User: The target is a ribbon-helix-helix domain-containing protein from Azospirillum lipoferum: MKSSIVPVLCPAHQRLHHRVVIAGRHTGMALEAAFWRALRDIAVREGTTVDALCTDINRRRGSAPLPTSVRVFVVSYYRQATPALQTNSASDSASLSQDLLKEALEAMIQPDTPISGKHH

The starting binder is a nanobody: DVQLVESGGGLVQPGGSLRLSCAYSGSTSGIIFIDWYRQAPGKERELVAGIPLEDPEYADSTNYADSVKGRFTISRDSAKNTVYLQMNSLKPEDTAVYYCNADILVGDDEYNYWGQGTQVTVSS

Computed backbone of the complex, before any changes:
């Protein structure tokens, strides 16, 4: 099995340099670990590959840099996945964490280790 | 602002070996990969092998095209600012101009610098 694209316990903001294959061409790209994880997660969920996602993004980016376009894509993807947050609807959306800001800020400095339900 | 100089090409019999060298100089601190590409007449340039110049923990490992795996080995000598491509068990299909490429990141911007190329001919 190939090594993970993001090392275990890698900080979310750590820049990682990987090659992606875009339409048969190998392209180097630096992204923060959080974005590489997100690309991997999106690819799995969508039944595709990181290379295929980056190819589609590259085709649509125009003159914008590829890493910038990937980051925008990731944010756009997750905004579409959480419609309740987009509508500014009532805070009683039962599946959402009540302290999203705190959790998001803490995730910036923590490795990708799941939080136990016992402590938080 | 990066210079790349390939050497070591030549004429060799099938089954023979060659070692290519890529010496890199200039503003080299941003180089993340040194790659070997090749281009046969009438074909597009293709990646042969690549080696990261950064800590392996934070970058990809060496990689090879399927057609050369087990026959070619990429390596580096950081003291000499040189990357090598050891080519063993050469075949007529390996005949091409071999180019060294530096893949450089400055912030989010990727740049590529190319050497002049070195001819490898595997005699039929």
């Amino acid at each position: 099995m190939k090594s993970s694209i993001v090392p275990v316990l890698c900080p979310a903001h750590q820049r990682l340099h990987h090659r992606v294959v875009i339409a048969g061409r190998h392209t180097g790209m630096a992204l923060e670990a959080a974005f590489w994880r997100a690309l991997r997660d999106i690819a799995v969920r969508e039944g595709t590959t990181v290379d295929a996602l980056c190819t589609d993004i590259n085709r649509r980016r125009g003159s914008a840099p590829l890493p910038t376009s990937v980051r925008v894509f990731v944010v756009s993807y997750y905004r579409q996945a959480t419609p309740a947050l987009q509508t500014n609807s009532a805070s009683d959306s039962a599946s959402l964490s009540q302290d999203l800001l705190k959790e998001a800020l803490e995730a910036m400095i923590q490795p990708d280790t799941p939080i136990s339900g016992k402590h938080h | 602002d990066v210079q790349l100089v390939e050497s070591g090409g030549g004429l060799v019999q099938p089954g023979g070996s060659l070692r290519l060298s890529c010496a890199y100089s200039g503003s080299t601190s941003g180089i993340i990969f040194i790659d070997w590409y090749r281009q046969a007449p009438g074909k597009e340039r293709e990646l042969v092998a690549g080696i990261p110049l950064e800590d392996p923990e934070y970058a990809d490992s060496t990689n090879y095209a399927d057609s050369v795996k087990g026959r070619f080995t990429i390596s580096r000598d950081s003291a000499k600012n040189t990357v090598y491509l050891q080519m063993n068990s050469l075949k007529p299909e390996d005949t091409a101009v071999y180019y060294c490429n530096a893949d450089i990141l400055v912030g989010d911007d990727e740049y590529n610098y190319w050497g002049q190329g070195t001819q490898v001919t595997v005699s039929s």

Where do they meet?

Advisor: Mostly along the target's strands, Arg15 to Arg19 and His26 to Ala30. Numbering is sequential along each chain, not by an antibody scheme. All structures and binding outcomes here are computed, not measured.

The binder's Ile32, Glu54 and Leu105 gather around target His17. Binder Phe33 lies against target Arg19, which forms salt bridges with binder Asp35 and Asp103. Binder Asp108 reaches a target helix at Pro67 and Arg71. Each candidate is compared with the baseline, the best design so far.

User: Is binding lower or higher with methionine in place of the binder's Ile34 in CDR1 and leucine in place of Asp103 in CDR3?

Advisor: Higher, as predicted, and both edits enter the baseline. Asp103 gives up its salt bridge to target Arg19 and its hydrogen bond to the target's Gly28 backbone, while leucine only grazes Thr27 and Gly28. Met34 brushes target Arg19, where isoleucine has no steady contact. Elsewhere, some contacts lapse, and binder Asp108 gains others with target Pro65 and Thr68. Burying less charge may help, but neither edit can be credited alone.

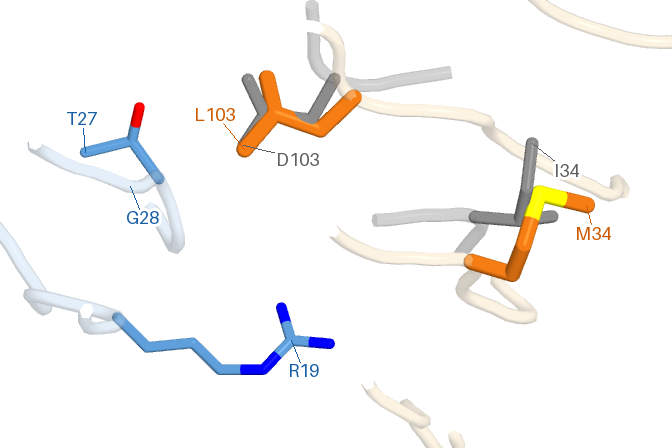
Leucine in place of Asp103 and methionine in place of Ile34, with old side chains gray, new ones orange, and target Arg19, Thr27 and Gly28 blue. Only one of the repeated predictions is pictured each time, with dashes for its possible hydrogen bonds; the text goes by what most predictions agree on, which may be fewer bonds.

User: Is the candidate with tyrosine in place of Glu54, in CDR2, a stronger or weaker binder than the baseline?

Advisor: Weaker, by prediction. Tyrosine still rests against target His17, but hydrogen-bonds to its backbone instead of its side chain, and binder Leu105 loses touch with that histidine. Glutamate may be the better partner for the polar ring.

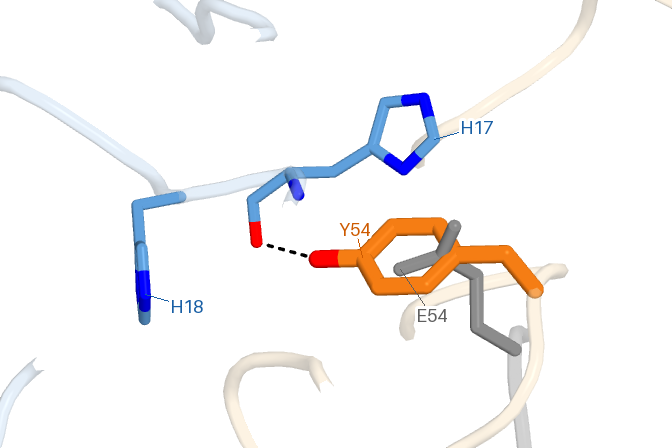
Tyrosine in place of Glu54, with target His17 and His18.

User: Up, down or flat: binding with aspartate in place of Phe33, in CDR1?

Advisor: Predicted binding is far down. Phenylalanine lies against target His18 and Arg19, whereas the candidate cannot be placed reliably on the target. An acid near arginine might look attractive, but it probably cannot replace the ring's broad packing surface.

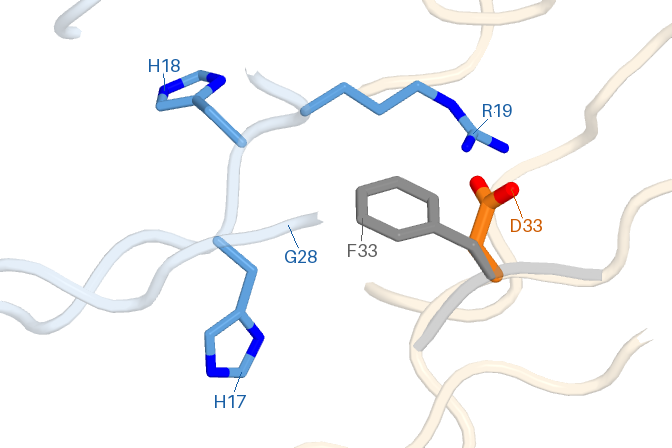
Aspartate in place of Phe33, laid onto the earlier design's pose, with target His17, His18, Arg19 and Gly28.

User: True or false: with tyrosine in place of Asp109, in CDR3, the candidate and the baseline bind about equally.

Advisor: False; the candidate is predicted to bind better and becomes the baseline. Aspartate has no steady partner, while tyrosine settles against Pro65 in a target loop. Aromatic rings pack well on proline, which plausibly explains the gain. Binder Leu105 also regains contact with target Ala30, and the backbone of binder Gly107 recovers a hydrogen bond to target Arg15.

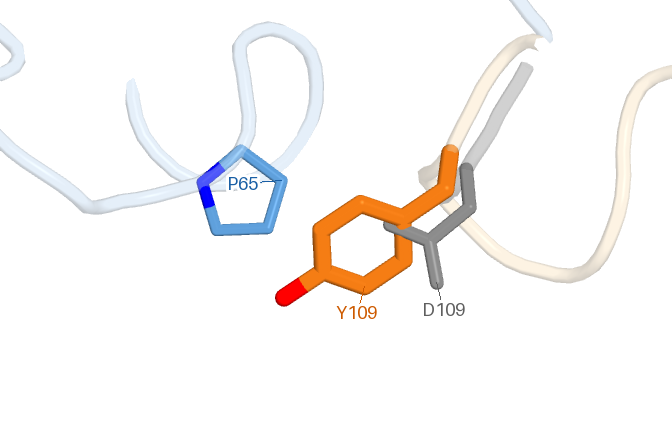
Tyrosine in place of Asp109, with target Pro65.

User: Is leucine in place of Gly50, in CDR2, an upgrade?

Advisor: No, a large predicted downgrade. Glycine just brushes target Arg19, and with leucine no dependable binding arrangement emerges. A bulky side chain here may crowd the space that the arginine occupies.

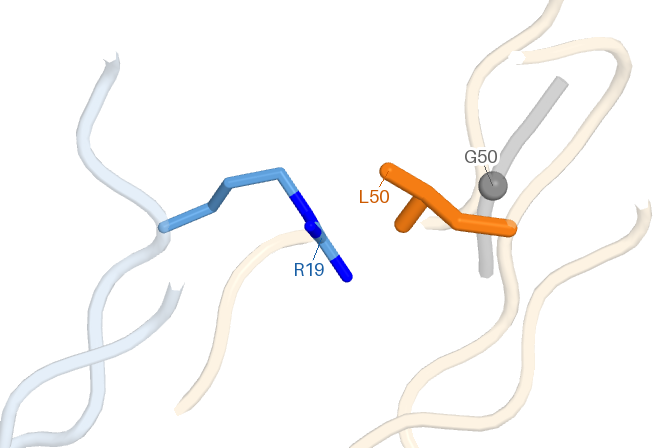
Leucine in place of Gly50, with target Arg19.

User: Would the binder bind better or worse with asparagine in place of Pro52, in CDR2?

Advisor: Neither; it is expected to be similar, so proline stays. Proline has no steady target contact, and asparagine only skims target His17 and Arg19. Binder Phe33 picks up target His17, but binder Asp60 lets go of target His18, and binder Tyr58 of target Cys10. These changes may roughly cancel.

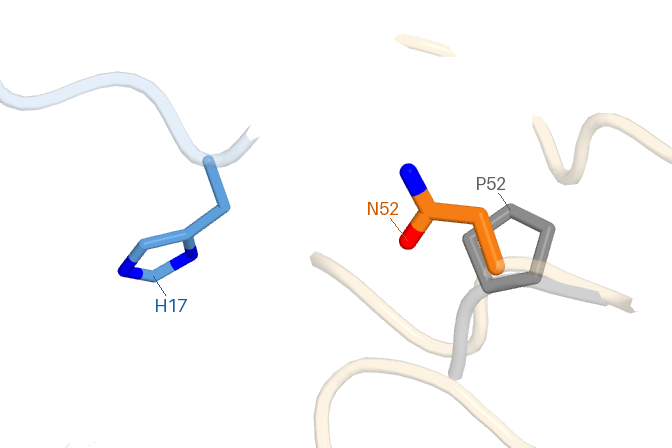
Asparagine in place of Pro52, with target His17.

User: Is binding lower or higher with arginine in place of Asp35 in CDR1 and asparagine in place of Tyr109 in CDR3?

Advisor: Much lower in the prediction, with no trustworthy pose. The edits remove both the acid that pairs with target Arg19 and the ring that meets target Pro65. Repulsion between the two arginines is a likely problem, though the edits' effects cannot be separated.

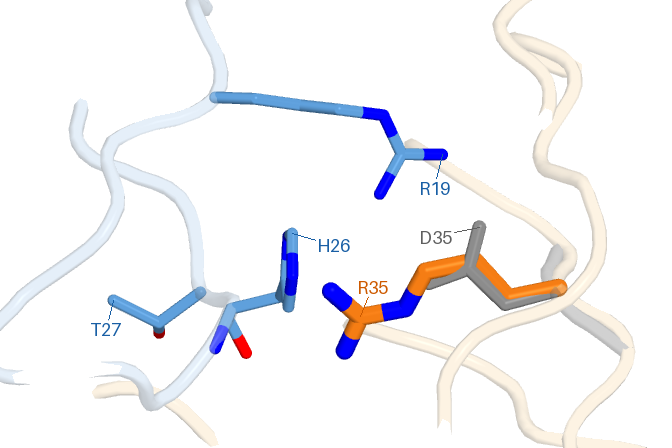
Arginine in place of Asp35, laid onto the earlier design's pose, with target Arg19, His26 and Thr27.

User: Does histidine in place of Leu105, in CDR3, make a stronger or weaker binder?

Advisor: A far weaker one, as modelled. Leucine spans target His17, Gly28, Met29 and Ala30. Histidine keeps the last two and hydrogen-bonds to the Gly28 backbone, but leaves His17. The binder also shifts, with its Tyr58 parting from target Pro7 and Cys10. A polar ring seems to suit this spot poorly, even with a new hydrogen bond.

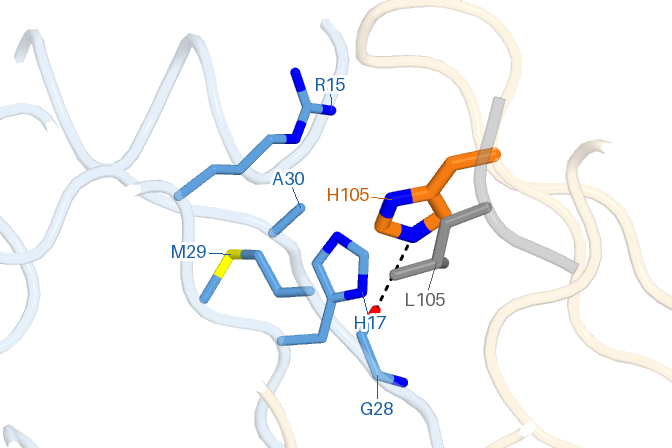
Histidine in place of Leu105, with target Arg15, His17, Gly28, Met29 and Ala30.

User: Up, down or flat: binding with valine in place of Ile32 and isoleucine in place of Phe33, both in CDR1?

Advisor: Sharply down, by prediction. The original pair covers target His17, His18 and Arg19, while the candidate finds no convincing position. Losing the aromatic ring is a plausible cause, given the aspartate result at 33, but this candidate alone cannot assign the blame.

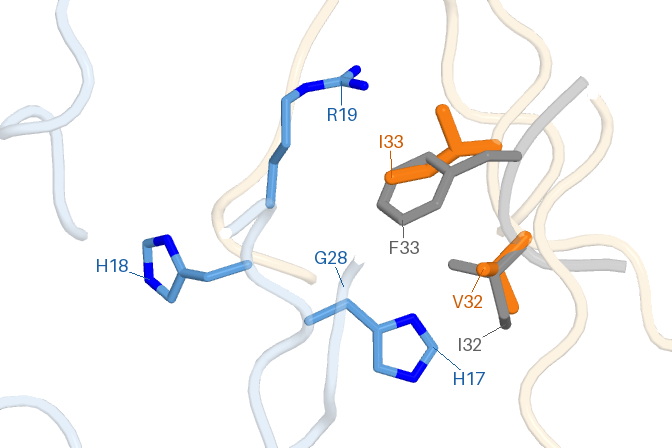
Valine in place of Ile32 and isoleucine in place of Phe33, with target His17, His18, Arg19 and Gly28.

User: True or false: leucine in place of the binder's Glu54 leaves binding about equal.

Advisor: False; predicted binding is worse. Leucine touches target His17 but cannot hydrogen-bond to it as glutamate does, and binder Leu105 loses target His17 and Gly28. New contacts elsewhere, including a salt bridge from binder Glu110 to target Arg61, apparently do not compensate.

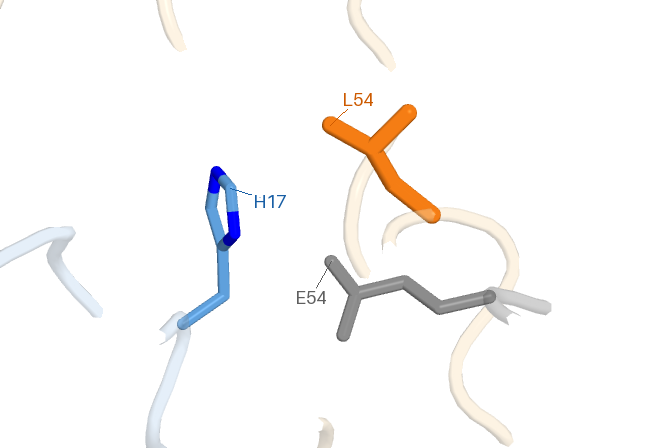
Leucine in place of Glu54, with target His17.

User: Is aspartate in place of the binder's Gly50, together with histidine in place of Leu105, an upgrade?

Advisor: No, a steep computed downgrade. Aspartate turns glycine's glancing contact with target Arg19 into packing and a salt bridge, while histidine loses leucine's hold on target His17 and Gly28. The histidine edit does very poorly alone, so the aspartate fails to rescue it, and its own effect remains unknown.

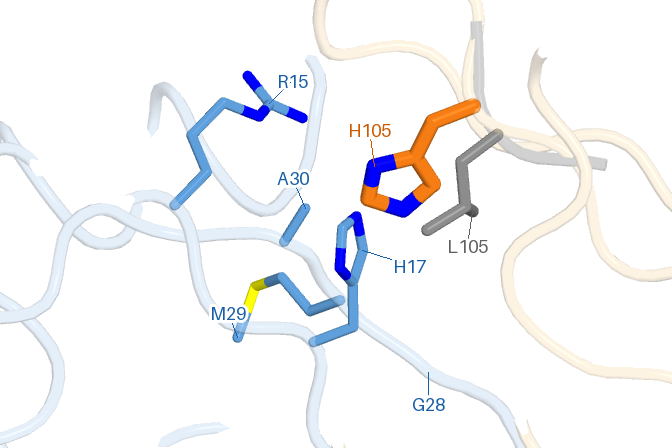
Histidine in place of Leu105, with target Arg15, His17, Gly28, Met29 and Ala30.

User: Would binding be better or worse with arginine in place of the binder's Glu54?

Advisor: Worse, according to the prediction. Arginine stays against target His17 without the hydrogen bond, and binder Leu105 again slips off target His17 and Gly28. Aromatic, aliphatic and positive replacements all fall short, suggesting that glutamate's bond to the histidine side chain matters more than contact alone.

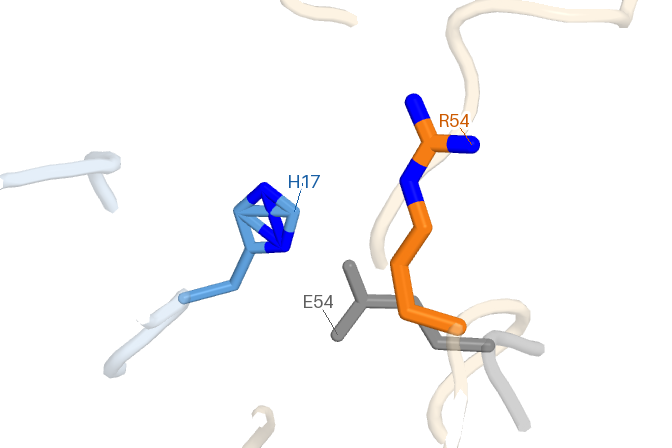
Arginine in place of Glu54, with target His17.

User: Is binding lower or higher with valine in place of the binder's Leu105?

Advisor: Neither; it is predicted to be essentially the same, and leucine stays. The shorter valine keeps target His17 but no longer reaches Gly28, Met29 or Ala30. Set beside the histidine result, this suggests that nonpolar contact with target His17 is the main job of this position.

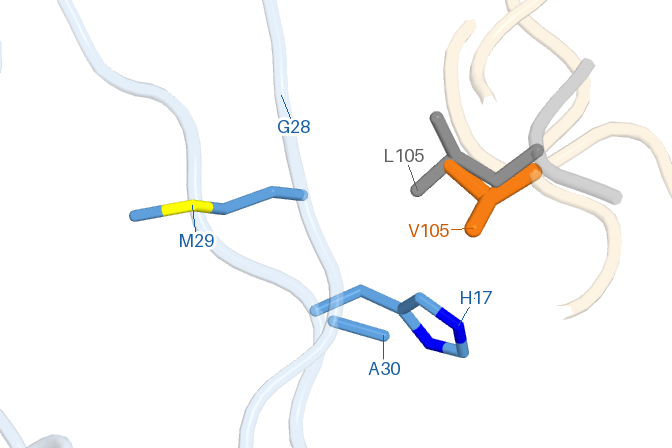
Valine in place of Leu105, with target His17, Gly28, Met29 and Ala30.

User: Is the candidate with just valine in place of the binder's Ile32 stronger or weaker than the baseline?

Advisor: Stronger, as modelled, and it becomes the baseline. Both side chains rest against target His17, so the contacts do not explain the gain. The result does point to isoleucine at 33 as the likely trouble in the earlier paired edit.

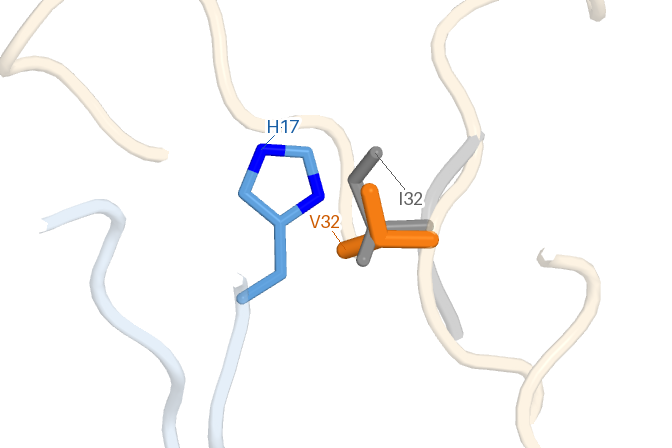
Valine in place of Ile32, with target His17.

User: Up, down or flat: binding with tryptophan in place of Ile51, in CDR2?

Advisor: Far down, in the prediction. Either residue hardly reaches target Arg19, but with tryptophan, binder Tyr58 loses target Pro7 and Cys10. The large ring may disturb the way CDR2 sits against the rest of the nanobody.

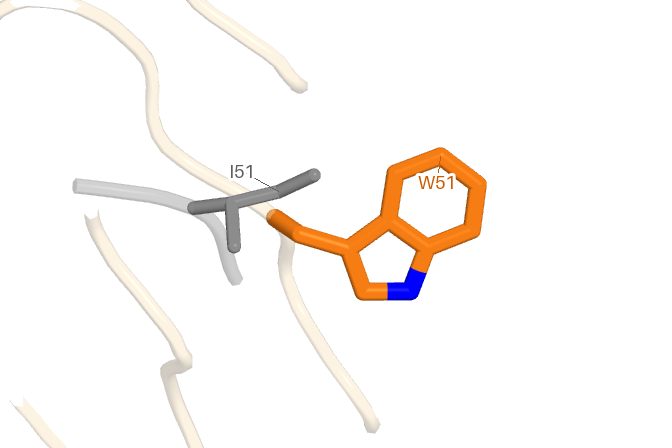
Tryptophan in place of Ile51, with no target residue near enough to draw.

User: True or false: with valine in place of Pro56, in CDR2, the candidate and the baseline bind about equally.

Advisor: True, they are predicted to bind about equally, and proline stays. Neither residue has a steady target contact. Binder Tyr58 loses target Cys10, apparently at little cost.

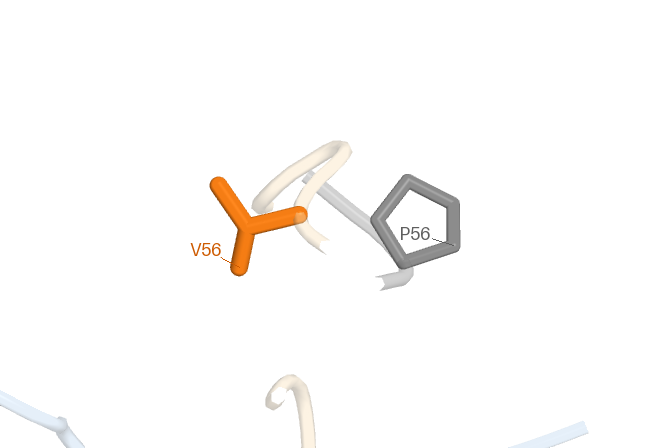
Valine in place of Pro56, with no target residue near enough to draw.

User: Which design comes out best overall?

Advisor: The one with valine in place of Ile32, methionine in place of Ile34, leucine in place of Asp103 and tyrosine in place of Asp109. It is predicted to bind far better than the start, with moderate confidence in the modelled interface.

Its sequence is: DVQLVESGGGLVQPGGSLRLSCAYSGSTSGIVFMDWYRQAPGKERELVAGIPLEDPEYADSTNYADSVKGRFTISRDSAKNTVYLQMNSLKPEDTAVYYCNALILVGDYEYNYWGQGTQVTVSS

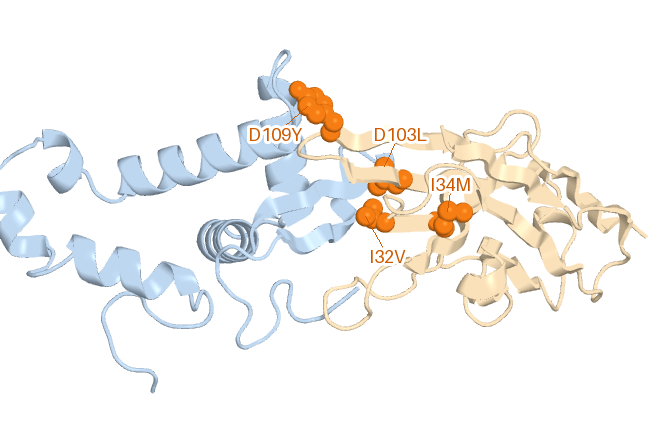
The whole final complex, with the target pale blue, the binder pale orange, and side chains that differ from the start as orange spheres.

User: What does this target want from a binder?

Advisor: The predictions favor a close fit around target His17 and Arg19. For the histidine, that means a hydrogen bond from binder Glu54 and aliphatic neighbours: valine at 32 and leucine or valine at 105. For the arginine, it means an aromatic ring at binder position 33 and probably the acid at 35. A second acid at 103 appears dispensable, at least with Leu103 and Met34 together.

They also favor binder Tyr109 against target Pro65, beside binder Asp108, which bonds to target Thr68 and Arg71. Asp108 contributes to the modelled interface, as do binder Leu47, Tyr58 and Asp60, but no edit tests these four.

The predictions argue against bulky replacements at binder positions 50 and 51, histidine at 105, losing the ring at 33 or the glutamate at 54, and probably a positive charge at 35.